Student: What surface does the binder cover? The target is a MarR family winged helix-turn-helix transcriptional regulator from Enterobacterales, and the binder is a 65-residue minibinder.

Target: MFSSEISEFRYQLTRLARQLRRISQNDPQSWSRMLVVSAIDRMGNNVTPSELAMAEDIYSSNLAVILRQLEEEGMVERKTDATDRRKTRVRLTEKGCSVLAETPR

Starting binder: MSEKIQRDMLQLIRILYDYSEISGTPLGEIKPEEQTDEKIRPFAEKYADKYKGIIEEALRELDKQ

Computed backbone of the complex, before any changes:
């Protein structure tokens, strides 16, 4: 790629990030919510809360509260780990997956 | 928050995850405004075609706000 194309791409990405960060200041739960939904999907859709909490950005977002909200909304479900009954696994429900499906990958 | 804004946030999150994978920088430590052209070049060369139009459309949508 030409240097001008790289500079333009960086500028546009930076601008998008700044605009969305500004908007999320008024609804910080929505940003944190989307981060958690995306993380569950990218990590294999069968994760422990401890595995989610290891992501630095998610650690700062009160993960337990967000997971409870998502579960109450029918976006995620919890199940006992197949190999360690003391562990809980989290996955997206059909409803949770449909939110991601509305967004191109 | 509107469905369009949620979609834009998910798109940005996907972009940042791909950047995190290429750069080795944890997602929470990425500050796009602090990245140089040199740092972003490997990511841009792989992903610009995928994301350029998406970023432009999102910016057009946000500019109407």

Tutor: It covers the target's first helix, where F9, L13, L16 and L20 lie among arginines, plus patches around W31 and V99. The binder uses two helices and their connecting loop. All structures and outcomes here are computed predictions, untested by experiment.

Student: What does the binder's first round, R14→K/D18→Y/L59→I, do?

Tutor: It is predicted to be strongly deleterious. In the first helix, K14 gains a salt bridge to target D41, but Y18 cannot keep aspartate's bridge to target R42. In the second, I59 loses target L16. Any of these could contribute.

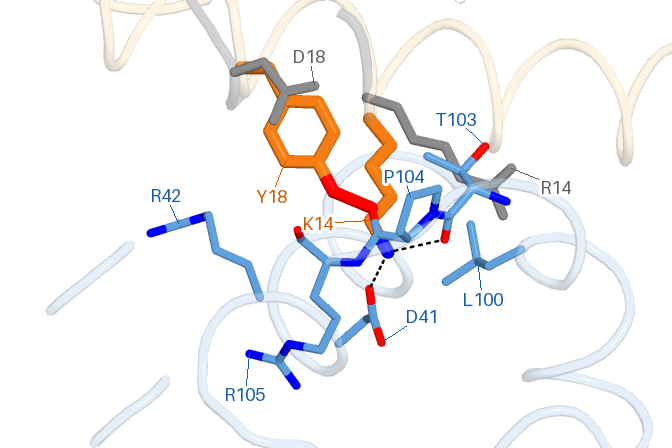
R14→K/D18→Y near target D41, R42 and R105, with old side chains gray, new ones orange and target residues blue. In every panel, a dashed line is a polar contact in that particular model; the text follows the consensus of the predictions, so the two can differ.

Student: And I15→G/D63→N?

Tutor: Strongly deleterious, the model predicts, with no reliable placement of the binder. Glycine removes the side chain touching target L13 and tends to destabilize helices, while asparagine lacks the charge that pairs with target R15.

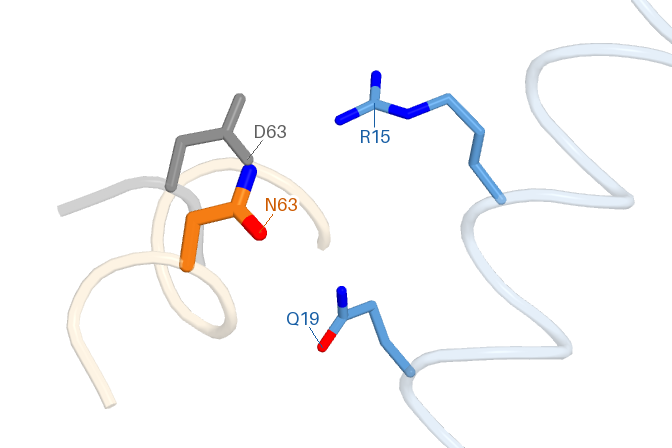
D63→N beside target R15 and Q19.

Student: What about L10→I/E45→D/K50→I?

Tutor: Again the prediction is strongly deleterious, and the binding arrangement is uncertain. Binder L10 normally nestles against target M34, V99 and L100. Isoleucine branches nearer the backbone and may fit poorly, though the other substitutions could be responsible.

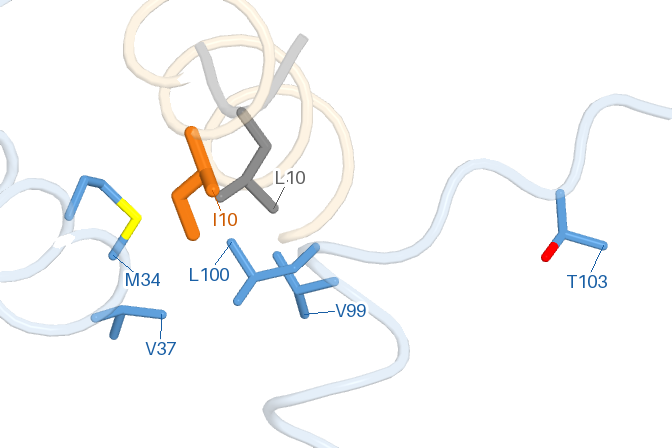
L10→I among target M34, V99 and L100.

Student: How does Q11→P/Y17→Q/D37→Y fare?

Tutor: It is predicted to be highly deleterious. Although Q17 gains hydrogen bonds, Y37 loses aspartate's hydrogen bond to target S7 and salt bridge to target R10. Proline may also distort the first helix.

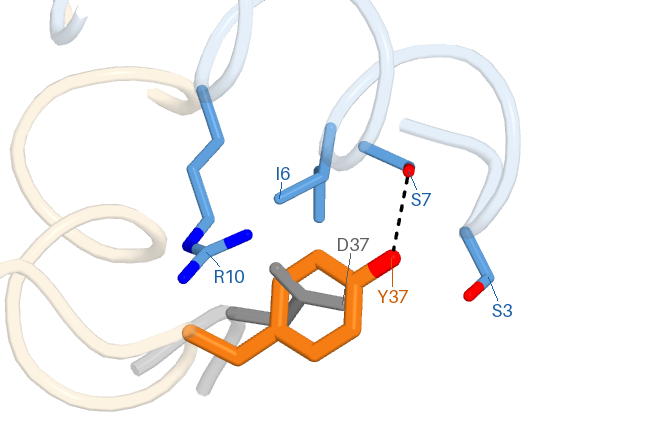
D37→Y near target I6, S7 and R10.

Student: And Q11→F/F43→W/A58→L?

Tutor: These are predicted to be deleterious. F11 adds target P104 and W43 adds target L13, but L58 only grazes target L16, and binder I55 loses both leucines. Extra bulk may displace existing packing.

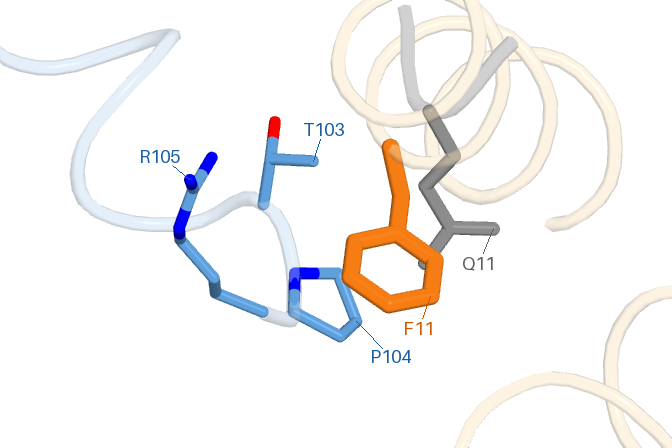
Q11→F beside target T103 and P104.

Student: What comes of Y17→F/E21→M?

Tutor: A strongly deleterious prediction. F17 still touches target R42 and adds S38 and A39, while position 21 remains peripheral. Binder E33 loses its salt bridge to target R21, but the local contacts explain little.

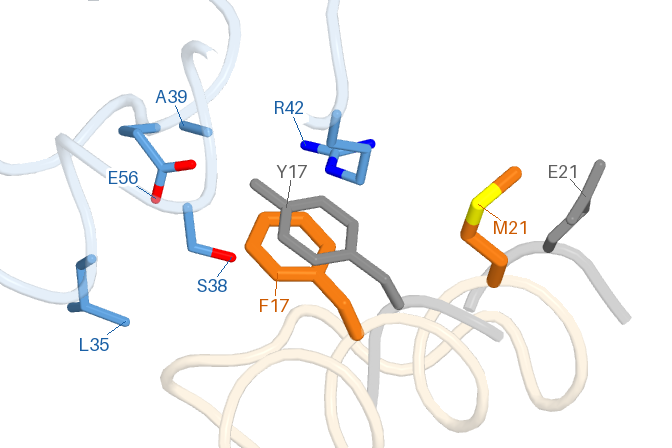
Y17→F/E21→M near target S38, A39 and R42.

Student: And E33→D/E45→D/A48→Q?

Tutor: The set is predicted to be highly deleterious. In the loop, D33 contacts target T14 instead of pairing with target R21, perhaps because aspartate is shorter. Positions 45 and 48 both lose target M1.

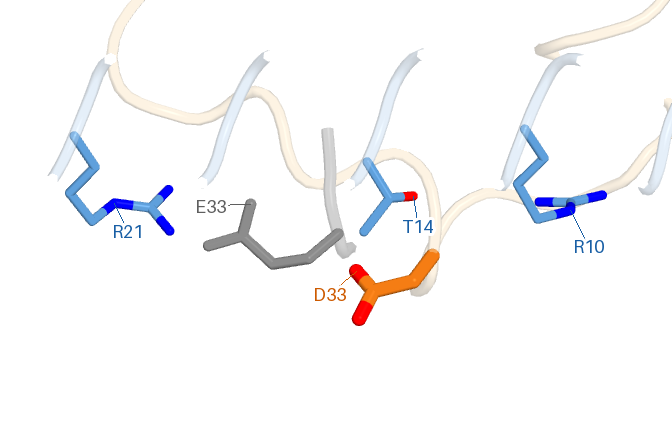
D33 from E33→D, shown with target T14 and R21.

Student: What about L10→K/D37→P?

Tutor: Its predicted effect is strongly deleterious, leaving no trustworthy model of the complex. Lysine brings charge to the hydrophobic patch at target M34 and V99, and proline removes the acid facing target R10. Either could be costly.

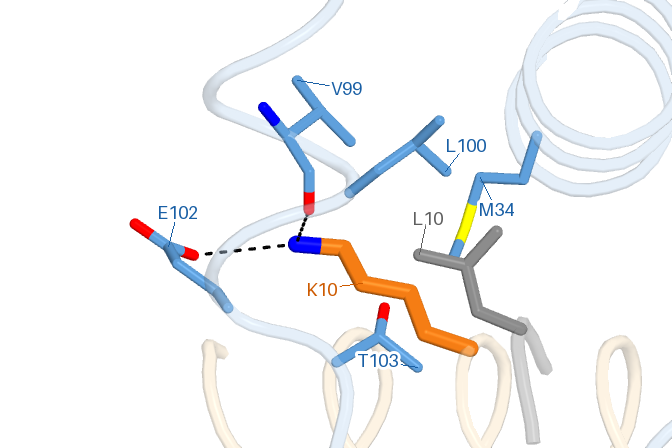
L10→K near target M34, V99 and L100.

Student: How does L27→F/I40→V fare?

Tutor: It is predicted to be beneficial, and becomes the incumbent, the best design so far. In the loop, F27 rests against target W31 and L35, where leucine hardly reached L35. The smaller V40 keeps target R10 and adds L13. Both plausibly improve hydrophobic fit, but neither is tested alone.

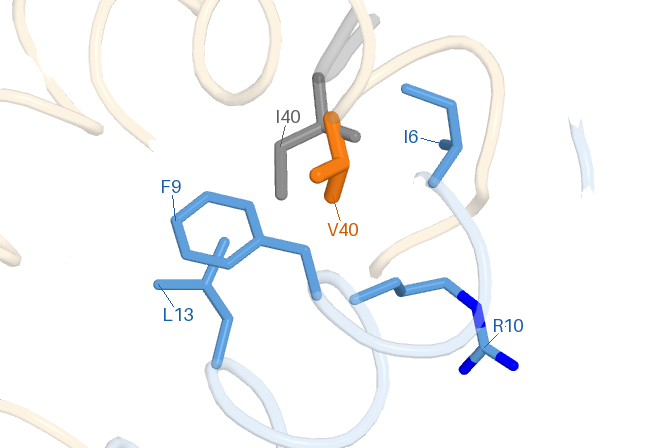
I40→V beside target R10 and L13.

Student: And Q11→N/Q35→M/A48→G on that incumbent?

Tutor: The model predicts a beneficial effect, so these carry forward too. N11 hydrogen-bonds to target T103, which glutamine only rested against. Nonpolar M35 settles onto target L13 and T14, where glutamine made scant contact. Those gains may outweigh G48's reduced contact with target F9.

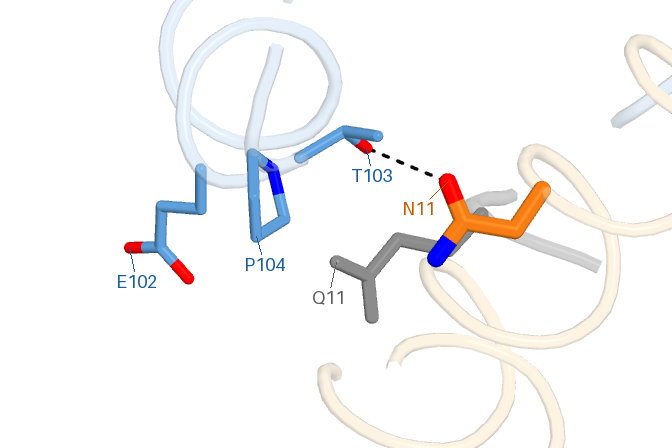
Q11→N beside target E102 and T103.

Student: What does P26→V/P32→Y/E45→D do?

Tutor: It is predicted to be strongly deleterious. V26 reaches target A17 and Y32 adds a hydrogen bond to target R21, but the binder shifts and its N-terminal end loses contacts. The prolines may help hold the loop's shape.

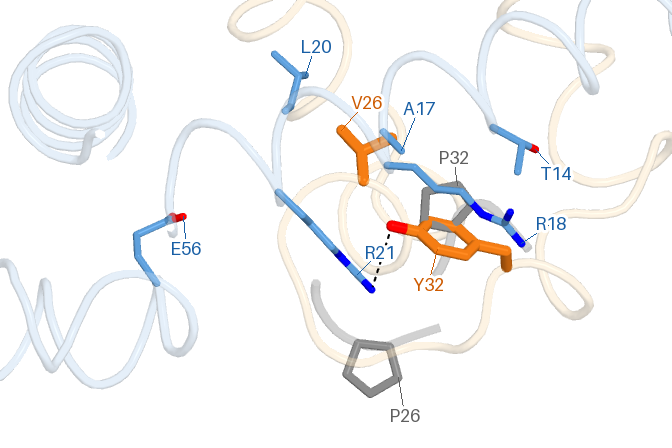
P26→V/P32→Y near target A17, R18 and R21.

Student: And R7→Y/R14→W/M35→Y?

Tutor: Highly deleterious, by prediction. Binder R7 and R14 hydrogen-bond to the target backbone at V99 and L100, respectively, and their aromatic replacements do not. Y35 trades target T14 for A17. The lost bonds may contribute.

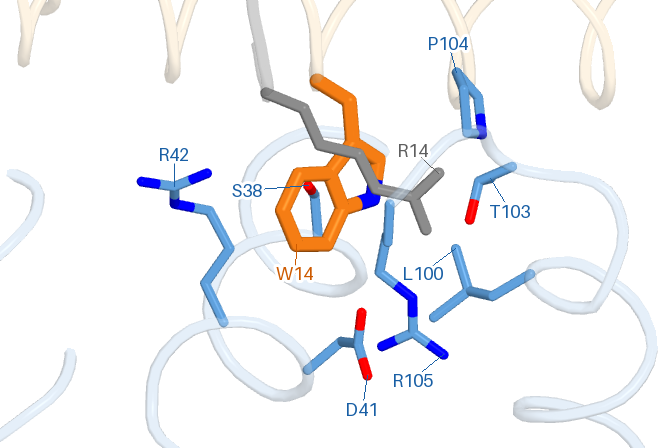
R14→W near target R42, L100 and R105.

Student: What about R14→E/Y17→K?

Tutor: This pair is predicted to be neutral, so the incumbent stays. E14 leaves target L100 and T103 for S38 and a salt bridge with R42. K17 pairs with target E56, though it sits near positive R42. New attractions may offset the losses.

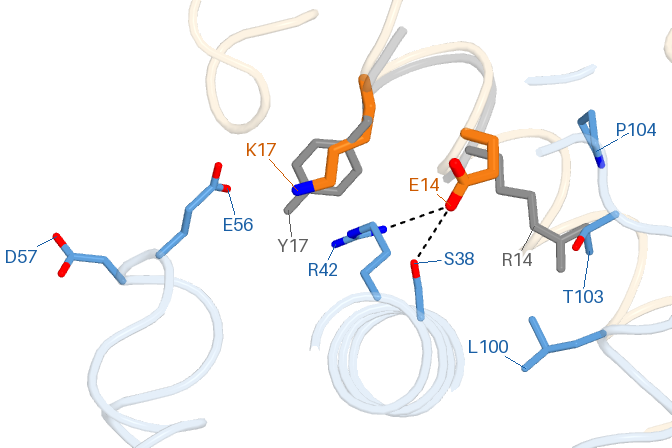
R14→E/Y17→K near target S38, R42 and E56.

Student: And Q6→M/L12→I/L16→F?

Tutor: Neutral is the prediction, and nothing carries forward. M6 keeps target M34. I12 trades target A17 and W31 for L16, while F16, replacing a leucine without steady contact, covers target L13, L16, A17 and L20. The ring may compensate.

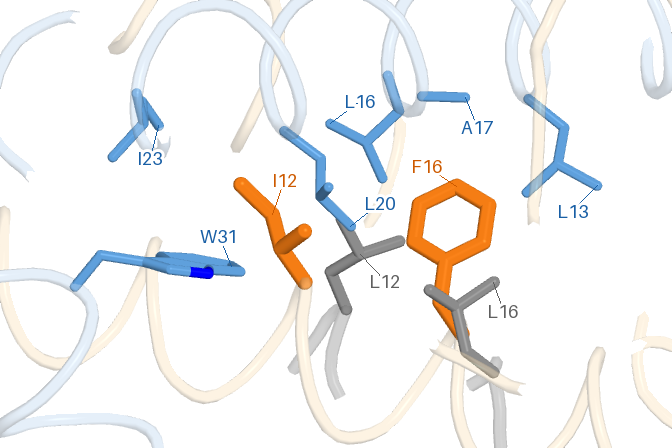
L12→I/L16→F among target L16, A17, L20 and W31.

Student: What happens with L12→I/R14→E?

Tutor: Together they are predicted to be strongly deleterious. I12 again loses target A17 and W31, and E14 now pairs with target R105 rather than R42. Each appears in a neutral round, so their effects seem to depend on companion substitutions.

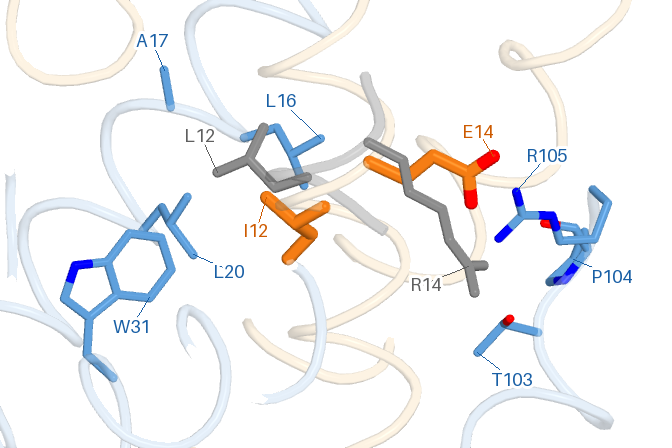
L12→I/R14→E with target L20, W31 and R105.

Student: And M9→W/D37→H?

Tutor: A deleterious effect is predicted. Flexible M9 reaches target L20, S24, S30, W31 and M34; rigid tryptophan keeps only M34 and adds I23. H37 also loses the polar bonds to target S7 and R10.

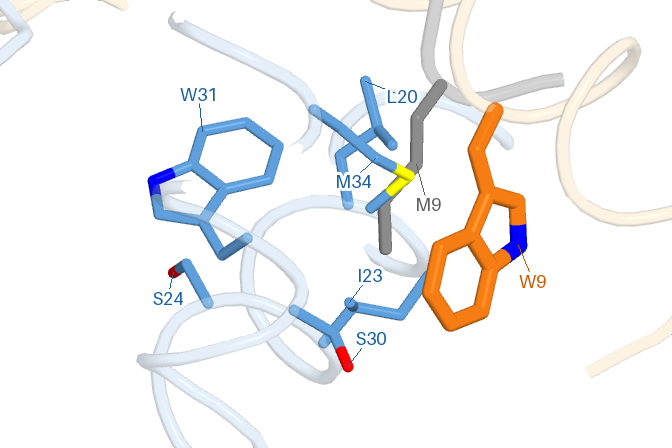
M9→W among target I23, W31 and M34.

Student: How about N11→H/D37→L?

Tutor: It is predicted to be deleterious. H11 preserves the hydrogen bond to target T103, whereas L37 touches target I6 and R10 without a salt bridge. That makes losing aspartate the likelier cause.

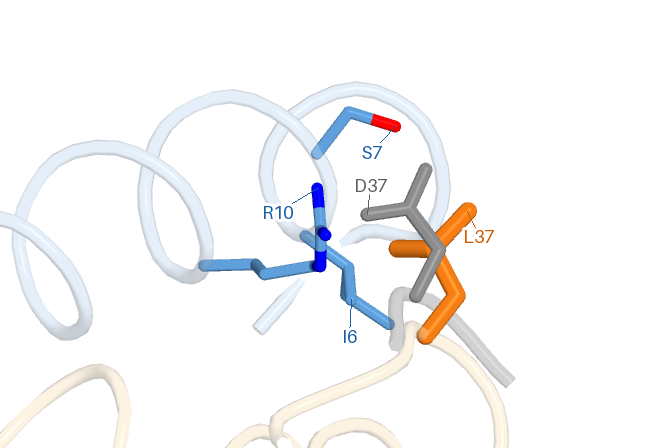
D37→L near target I6, S7 and R10.

Student: And Q6→V/L12→M/K52→T?

Tutor: The prediction is deleterious. V6 adds target V99, but M12 loses target A17 and W31, and the shorter T52 scarcely reaches target F9. Poorer packing may be responsible.

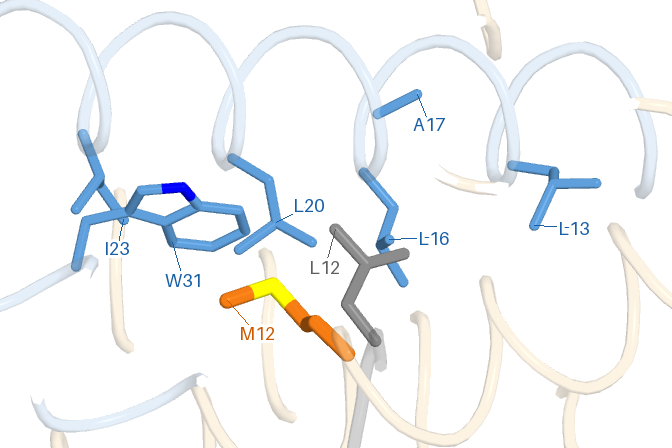
L12→M among target L16, A17, L20 and W31.

Student: Which design comes out best overall?

Tutor: The one combining L27→F/I40→V with Q11→N/Q35→M/A48→G. It is predicted to be far better than the start, with a confidently modelled interface.

Final binder: MSEKIQRDMLNLIRILYDYSEISGTPFGEIKPEEMTDEKVRPFAEKYGDKYKGIIEEALRELDKQ

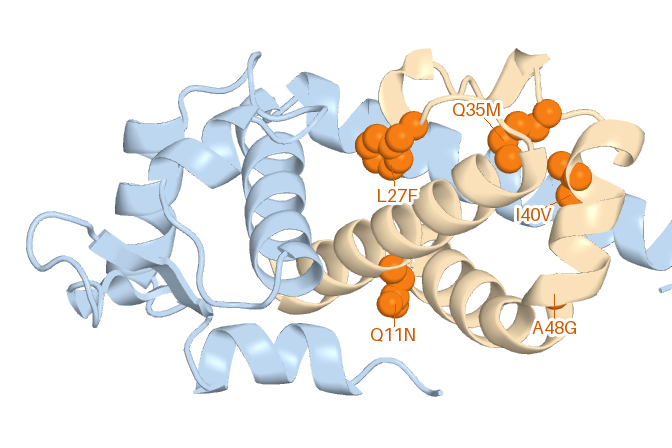
The final complex, with the target pale blue, the binder pale orange and substituted side chains as orange spheres.

Student: So what does this target want from a binder?

Tutor: The predictions favor fitted hydrophobic side chains: binder M9, L10, L12 and I13 around target L20, W31 and M34, F27 against target L35, and M35, V40, F43, I55 and L59 along the target's first helix. They favor acids at binder 33, 37 and 63, facing target R21, R10 and R15, and hydrogen-bonding side chains at 7, 11 and 14, facing target V99 to T103.

They disfavor removing those acids, charging position 10, putting proline or glycine into the first helix, and replacing the loop prolines. Added bulk helps only in some combinations. Since substitutions always come in groups, each single-position preference remains an inference.